Minibinder design against a periplasmic heavy metal sensor from Piscinibacter gummiphilus

A tyrosine, the only one in the target sequence, lies in the middle of this site, on a helical surface where leucines, phenylalanines and methionines mix with charged side chains. The target is the periplasmic heavy metal sensor of Piscinibacter gummiphilus, possibly just one domain of it. All structures here are predicted, and every outcome is computed from their interfaces rather than measured.

Target sequence: MALAVGLATGCSAWRHTPEQKMAHELQALQQAVPQHVTDPARAARLSEAIRGLDTDLTEFRREFTTMREDLRAANARPDVTRPELEQLIDGYDTRRKALRTRVLARHAEMIAATTADEWAALAKHERKALSAAME

Starting binder: MSENLFFLIKLLKKILKANILLISEYNNYGPTFTEDDKKKIKRLFNQLFPDADDDAEDLFSEVLAEIEEEVDD

Modelled complex:
């Protein structure tokens, strides 16, 4: 039952949570698939790739948030050392590179499932989701 | 402590540049590093280092400009 849900307060949530912005754009991307991609097999492949991207960007966001929290905590310590800061950044960078590879594979799957015109109609949602994952 | 912040800002350059380049690999046709990207990265800096002094902010601005030059080749 979706009665009267989005009347007063739904729009204000978009301004403050990168997670909600990311989820919104990925949902919009999924909803746009049947509007632009007519071949059922390609639409199914695209929707599956978008689900994988959702999972991967959620993990990317979690890793980024954890790194930010760890950096803030380390920077607040008067005894923190430069090697400690390096290890923290390098550890995150290693995990980020693995996630980058997965995210790019999902992008390639989405490109392969669409024509250029179809992708042009969808690409803004992907870029906005990716940008929100990095906020 | 101020020296560690400068060191940390320079370390962050690697991560920020890598994230911008990821967006670029997604966008085969458009600009790599937009004004909106810069605003979002500035907000991140303010969240991480709310007590940054003017020297730290100047260093961050230089790092941001360096990233822009390096990704626009």
């Amino acid at each position: 039952m979706a009665l009267a849900v989005g009347l007063a307060t739904g729009c204000s949530a978009w301004r403050h949570t990168p997670e909600q912005k990311m989820a919104h754009e990925l949902q919009a991307l999924q909803q746009a698939v049947p509007q632009h991609v007519t071949d059922p097999a390609r639409a199914a492949r695209l929707s599956e790739a978008i689900r994988g991207l959702d999972t991967d960007l959620t993990e990317f966001r979690r890793e980024f948030t954890t790194m930010r929290e760890d950096l803030r905590a380390a920077n607040a310590r008067p005894d923190v050392t430069r090697p400690e800061l390096e290890q923290l950044i390098d550890g995150y960078d290693t995990r980020r590179k693995a996630l980058r590879t997965r995210v790019l594979a999902r992008h390639a799957e989405m490109i392969a499932a669409t024509t250029a015109d179809e992708w042009a109609a969808l690409a803004k949602h992907e870029r906005k989701a990716l940008s929100a994952a990095m906020e | 402590m101020s020296e560690n912040l400068f060191f940390l800002i320079k370390l962050l350059k690697k991560i920020l540049k890598a994230n911008i380049l990821l967006i670029s690999e997604y966008n085969n046709y458009g600009p790599t590093f937009t004004e909106d990207d810069k605003k979002k990265i500035k907000r991140l800096f303010n969240q991480l280092f709310p007590d940054a002094d003017d020297d730290a902010e100047d260093l961050f601005s230089e790092v941001l400009a360096e990233i822009e030059e390096e990704v626009d080749d």

The 73-residue binder meets the target mainly through two helices. Each design makes substitutions in the baseline, the best binder so far, which is initially the starting sequence.

Glu3Asp/Lys40Gln shortens one binder side chain and neutralizes another. Glu3 grazes target Arg82, while Lys40, in the second helix, hydrogen bonds to target Ser131 and forms a salt bridge with Glu135. The pair is predicted to be harmful, and no reliable binding mode emerges. Glutamine cannot keep the salt bridge, which may matter, though the two effects are not separated.

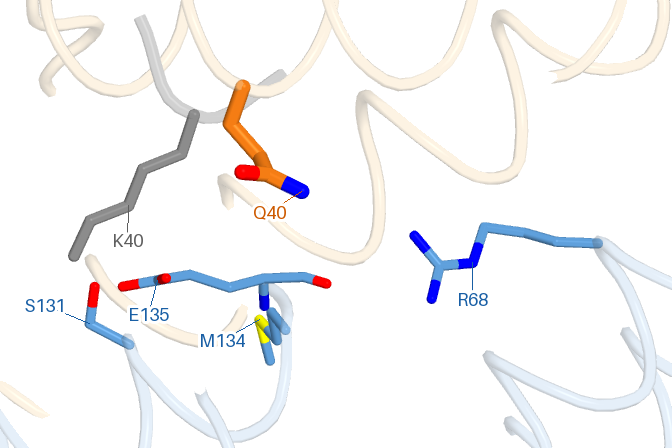
Lys40Gln is shown near target Ser131 and Glu135, with the old side chain gray, the new one orange and target residues blue. Throughout, dashed lines are the polar contacts of just the one model drawn; a bond that most other predictions lack is treated as absent in the text.

Leu5Ala/Leu8Ile/Asn19Leu/Glu25Lys runs along the first helix. Leu5 brushes target Asn75, Leu8 rests on target Leu71 and Ile89, Asn19 meets target Phe60 and Met134, and Glu25 pairs with target Arg100 beside Leu104. The prediction is very harmful, leaving the binder's placement uncertain. A lysine facing Arg100 could turn attraction into repulsion, but any of the four may contribute.

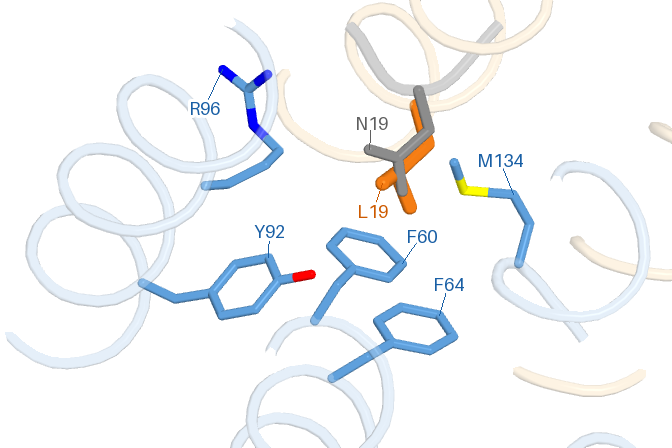
Asn19Leu is shown with target Phe60, Phe64, Tyr92 and Met134.

Pro31Asn/Leu44Phe changes a loop proline that skims target Arg127 and a second-helix leucine lying against target Phe64 and Arg68. This is predicted to be helpful, and both substitutions enter the baseline. Phe44 keeps the leucine's partners and adds target Met67, while Asn31 makes no lasting contact. The ring plausibly fills this hydrophobic patch better, although the loop change may share the credit.

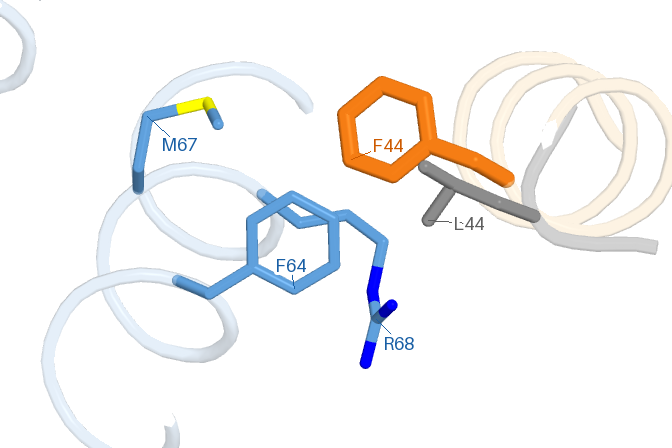
Leu44Phe is shown with target Phe64, Met67 and Arg68.

In Asn4Asp/Ile23Gly, the original asparagine hydrogen bonds to target Arg82 and touches Leu85, and the isoleucine covers target Leu130, Ser131 and Met134. Together they are predicted to be very harmful. There is no dependable complex to inspect, but glycine removes a hydrophobic side chain and tends to destabilize helices, making it a reasonable suspect.

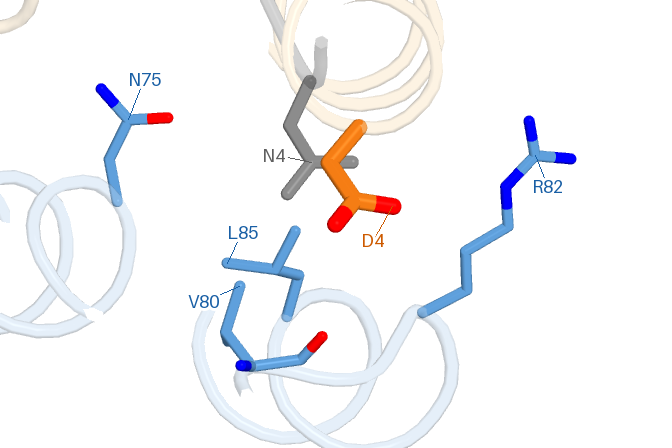
Asn4Asp is shown with target Val80, Arg82 and Leu85.

Glu25Arg/Asn27Tyr alters the far end of the first helix. In this baseline Glu25 only grazes target Arg100 and Leu104, and Asn27 just reaches target Arg127. The modelled effect is harmful. Tyr27 gains packing on target Ala123, Glu126, Arg127 and Leu130, with hydrogen bonds to Glu126 and the Arg127 backbone. However, Arg25 brings a positive charge close to Arg100, and that repulsion may outweigh the gains.

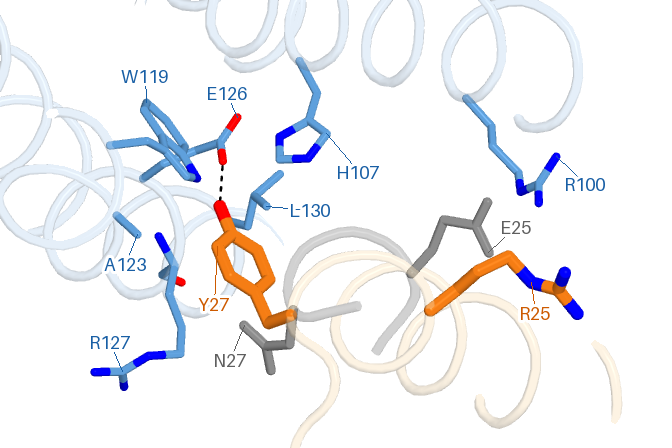
Glu25Arg/Asn27Tyr is shown with target Arg100, Glu126, Arg127 and Leu130.

Ala18Lys/Leu22Tyr/Ile23Trp/Lys40Gln involves both helices. Ala18 lightly touches target Arg96, and Leu22 sits among target Phe60, Arg100, Leu104 and Met134. Ile23 covers the target's Leu130, Ser131 and Met134, and Lys40 contacts its Ser131 and Glu135. The set is predicted to be strongly harmful, with no convincing docked arrangement. Two large neighboring rings may crowd the interface, and Lys18 may repel Arg96.

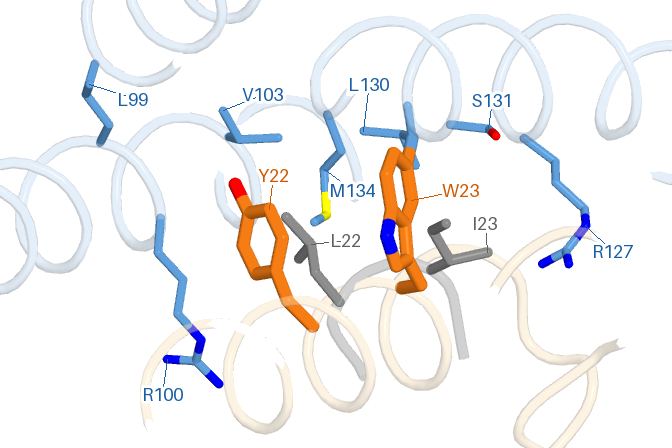
Leu22Tyr/Ile23Trp is shown with target Arg100, Val103, Leu130 and Met134.

Phe7Leu/Leu11Lys/Asn19Leu/Leu22Phe follows the contact face of the first helix. Phe7 lies on target Arg82, Leu85 and Glu86, and Leu11 on target Glu86 and Ile89. Binder Asn19 and Leu22 share target Phe60 and Met134, with Leu22 also reaching Arg100 and Leu104. Again the prediction is very harmful. The binder has no trustworthy placement, so contacts cannot identify the cause.

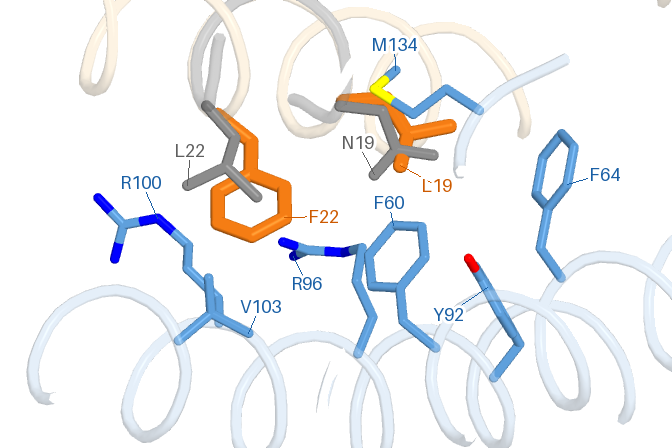
Asn19Leu/Leu22Phe is shown with target Phe60, Tyr92, Arg100 and Met134.

Phe7Trp/Asn19Thr/Tyr26Lys/Leu48Glu changes Phe7 and Asn19, whose partners are as above, and two more binder residues. Tyr26 hydrogen bonds to the backbone of target Val103 and touches Leu104, His107, Glu126 and Leu130, while Leu48 rests on target Leu71 and Arg72. The combination is predicted to be severely harmful and yields no reliable complex. Placing charges against target leucines at both 26 and 48 is a possible reason.

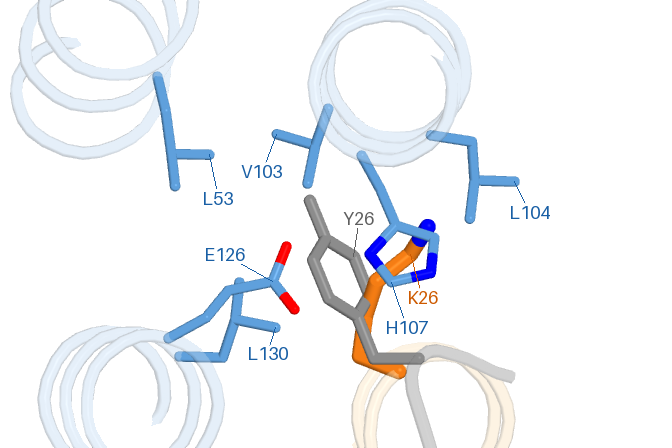
Tyr26Lys is shown with target Val103, Leu104, His107 and Leu130.

Asn19Leu alone replaces the small polar residue next to target Phe60 and Met134. It is predicted to be harmful. Leucine keeps both contacts and adds target Phe64, so lost packing at this position does not explain the result. An amide may better suit a spot that also borders target Tyr92 and Arg96. This substitution may also have contributed to the earlier losses that included it.

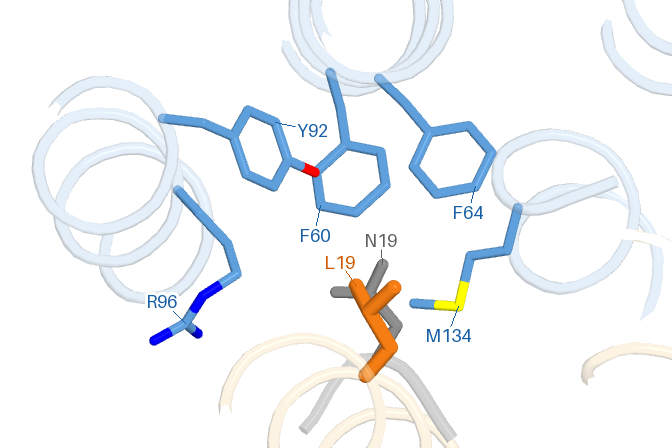
Asn19Leu is shown with target Phe60, Phe64, Tyr92, Arg96 and Met134.

Glu25Val removes the acid that lightly touches target Arg100 and Leu104. On its own, it is predicted to be very harmful. Valine makes no steady contact with the target, and the loss is larger than the glutamate's slight contacts suggest. Attraction to Arg100 probably matters, consistent with the lysine and arginine designs, and valine's weak helix preference could add to the cost.

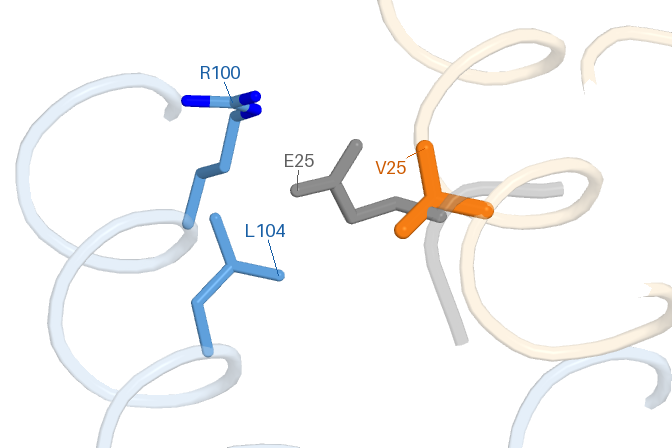
Glu25Val is shown with target Arg100 and Leu104.

Leu12Ile/Leu22Met exchanges hydrophobic residues in the first helix. Leu12 touches target Met67, Leu71 and Ile89, and Leu22 touches target Phe60, Arg100, Leu104 and Met134. Harm is predicted for this pair. Ile12 retains only Leu71, and Met22 loses Leu104. Thinner packing at either position could be responsible, even though the chemistry hardly changes.

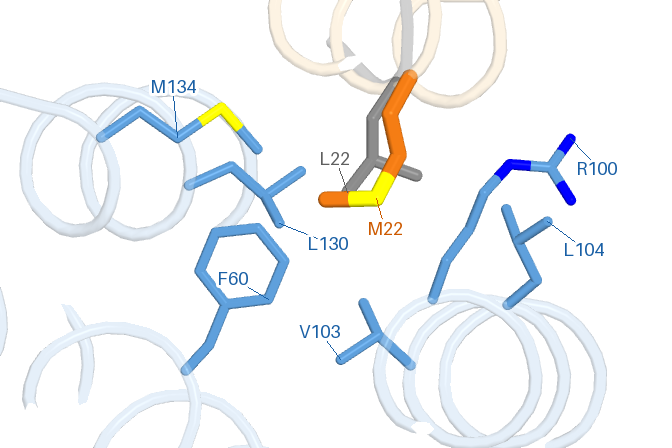
Leu22Met is shown with target Phe60, Arg100, Leu104 and Met134.

Tyr26Ile replaces the ring that hydrogen bonds to the target's Val103 backbone and contacts its Leu104, His107, Glu126 and Leu130. The substitution is predicted to be helpful and joins the baseline. Isoleucine keeps Leu104, His107 and Leu130 but gives up the rest. The hydrogen bond thus appears dispensable, and a compact hydrophobic side chain may settle more easily between the target leucines.

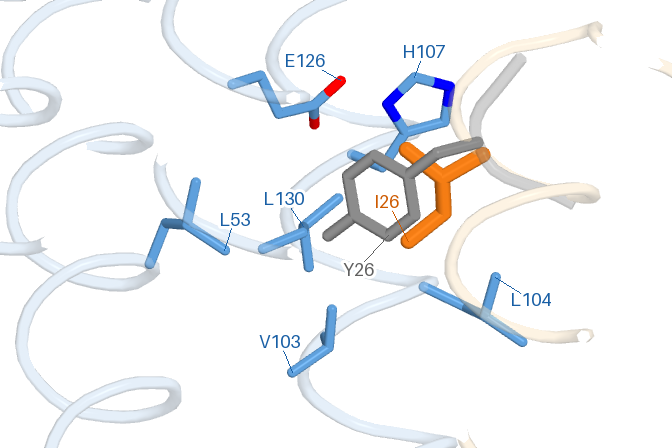
Tyr26Ile is shown with target Val103, Leu104, His107, Glu126 and Leu130.

Leu8Ile/Leu11Lys/Leu22Phe/Leu48Val replaces four binder leucines. On the target, Leu8 touches Asn75 and Leu85, Leu11 touches Glu86 and Ile89, Leu22 touches Arg100, Leu104 and Met134, and Leu48 touches Leu71 and Arg72. The group is predicted to be helpful, and all four are carried forward. Lys11 keeps target Ile89 and adds a salt bridge to Asp90, while Phe22 lies among target Phe60, Arg100, Val103 and Leu104. Ile8 retains target Leu85, and Val48 meets target Arg68 and Leu71.

The new charge pair and aromatic packing are plausible gains, though neither is isolated. Leu11Lys and Leu22Phe also appeared in a design predicted to be very harmful, so that loss may have come from the accompanying Phe7Leu and Asn19Leu, or from the different baseline.

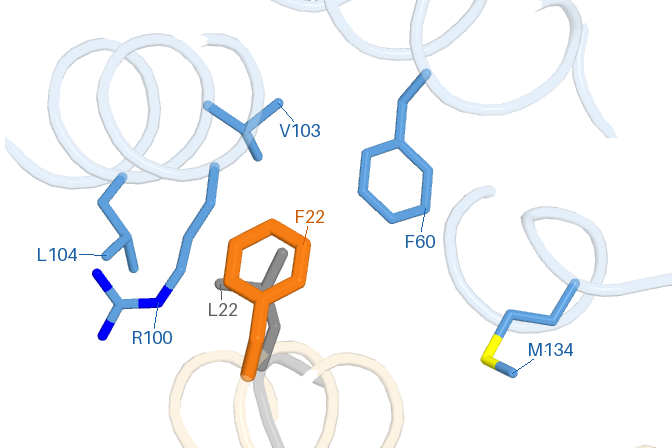
Leu22Phe is shown with target Phe60, Arg100, Val103 and Leu104.

Asn4Gln/Leu12Met/Ala18Tyr/Phe49Trp lengthens or enlarges side chains that touch target Leu85, Leu71, Arg96 and Asn75, respectively. A very harmful effect is predicted. Yet Gln4 hydrogen bonds to the target's Val80 backbone, Met12 adds target Met67 and Ile89, Tyr18 rests on target Arg96, and Trp49 hydrogen bonds to target Asn75. These added contacts do not explain the loss.

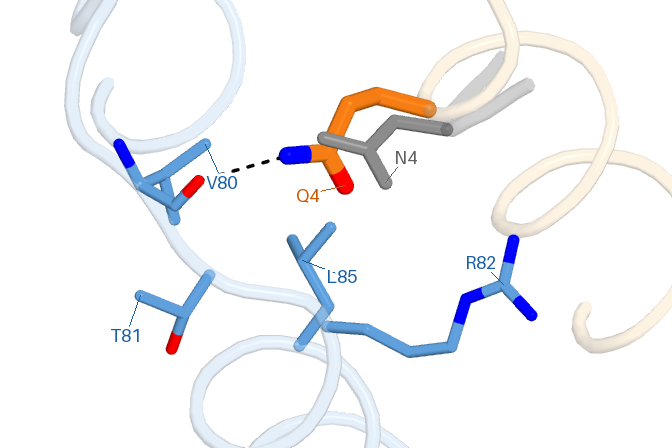
Asn4Gln is shown with target Val80, Arg82 and Leu85.

Asp36Glu lengthens a second-helix acid that has no steady target partner. It is predicted to be harmless, with essentially no change, and the baseline keeps aspartate. Glutamate also stays clear of the target, which probably explains the tolerance.

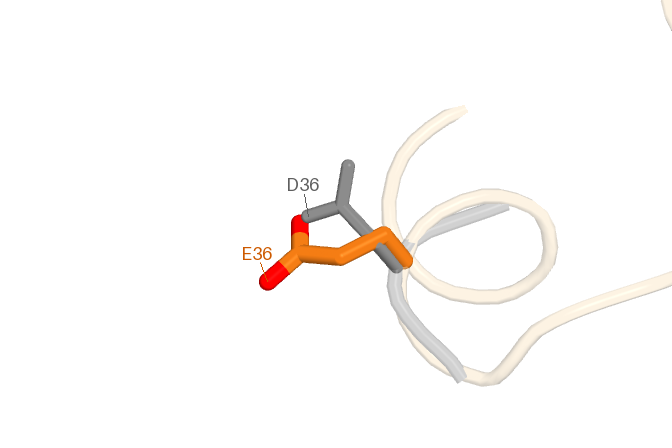
Asp36Glu is shown, with no target residue near enough to draw.

Ile23Phe/Ile26Val/Lys40Arg/Val48Trp touches both helices. Ile23 rests on target Met134, and Ile26 on target Leu104, His107 and Leu130. Lys40 meets the target's Ser131 backbone and Glu135, and Val48 its Arg68 and Leu71. This design is predicted to be very harmful. Phe23 spreads onto target Arg127, Leu130 and Ser131, but Val26 loses Leu104, Arg40 loses Glu135, and Trp48 trades Arg68 for Arg72. Binder Asn19 also loses target Phe60, Arg96 and a hydrogen bond to Tyr92, suggesting that the added bulk shifts the helix.

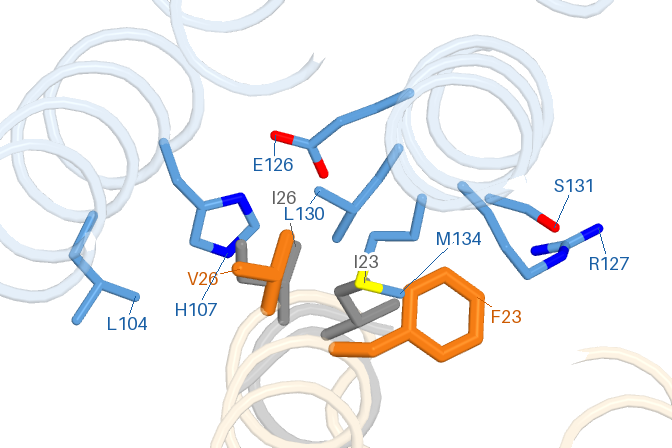
Ile23Phe/Ile26Val is shown with target Leu104, His107, Leu130 and Met134.

The best design overall carries Leu8Ile/Leu11Lys/Leu22Phe/Tyr26Ile/Pro31Asn/Leu44Phe/Leu48Val. Its modelled interface is confident, and it is predicted to bind far better than the starting sequence.

Final binder: MSENLFFIIKKLKKILKANILFISEINNYGNTFTEDDKKKIKRFFNQVFPDADDDAEDLFSEVLAEIEEEVDD

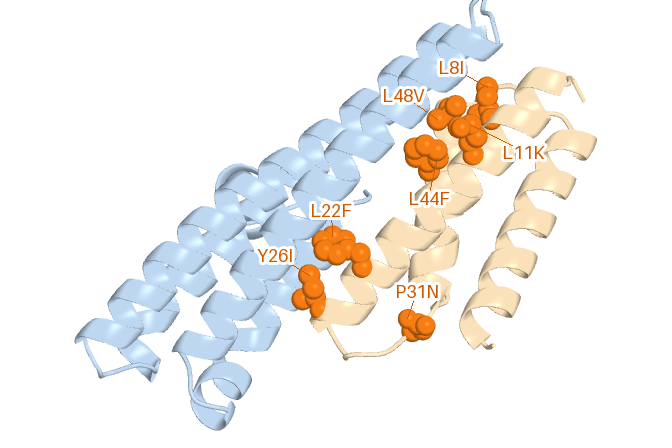
The final complex is shown with the target pale blue, the binder pale orange and side chains that differ from the start as orange spheres.

For this target, the predictions favor hydrophobic side chains of well-matched size, interspersed with specific polar partners. The clearest evidence supports three binder positions: asparagine at 19, which hydrogen bonds to target Tyr92, glutamate at 25 facing target Arg100, and isoleucine at 26 against target Leu104, His107 and Leu130.

Combined substitutions give less direct support to phenylalanine at 22 near target Phe60 and Val103, phenylalanine at 44 on target Phe64 and Met67, and lysine at 11 beside target Asp90. The favored binder also has Phe7 against target Arg82 and Glu86, aliphatic residues at 8, 12, 23 and 48, and Lys40 near target Ser131 and Glu135.

The predictions disfavor leucine at 19, valine or a positive charge at 25, and, more tentatively, replacing Lys40 or putting glycine or a large ring at 23. Extra contacts alone are a poor guide, since several designs gain them and are still predicted to bind worse.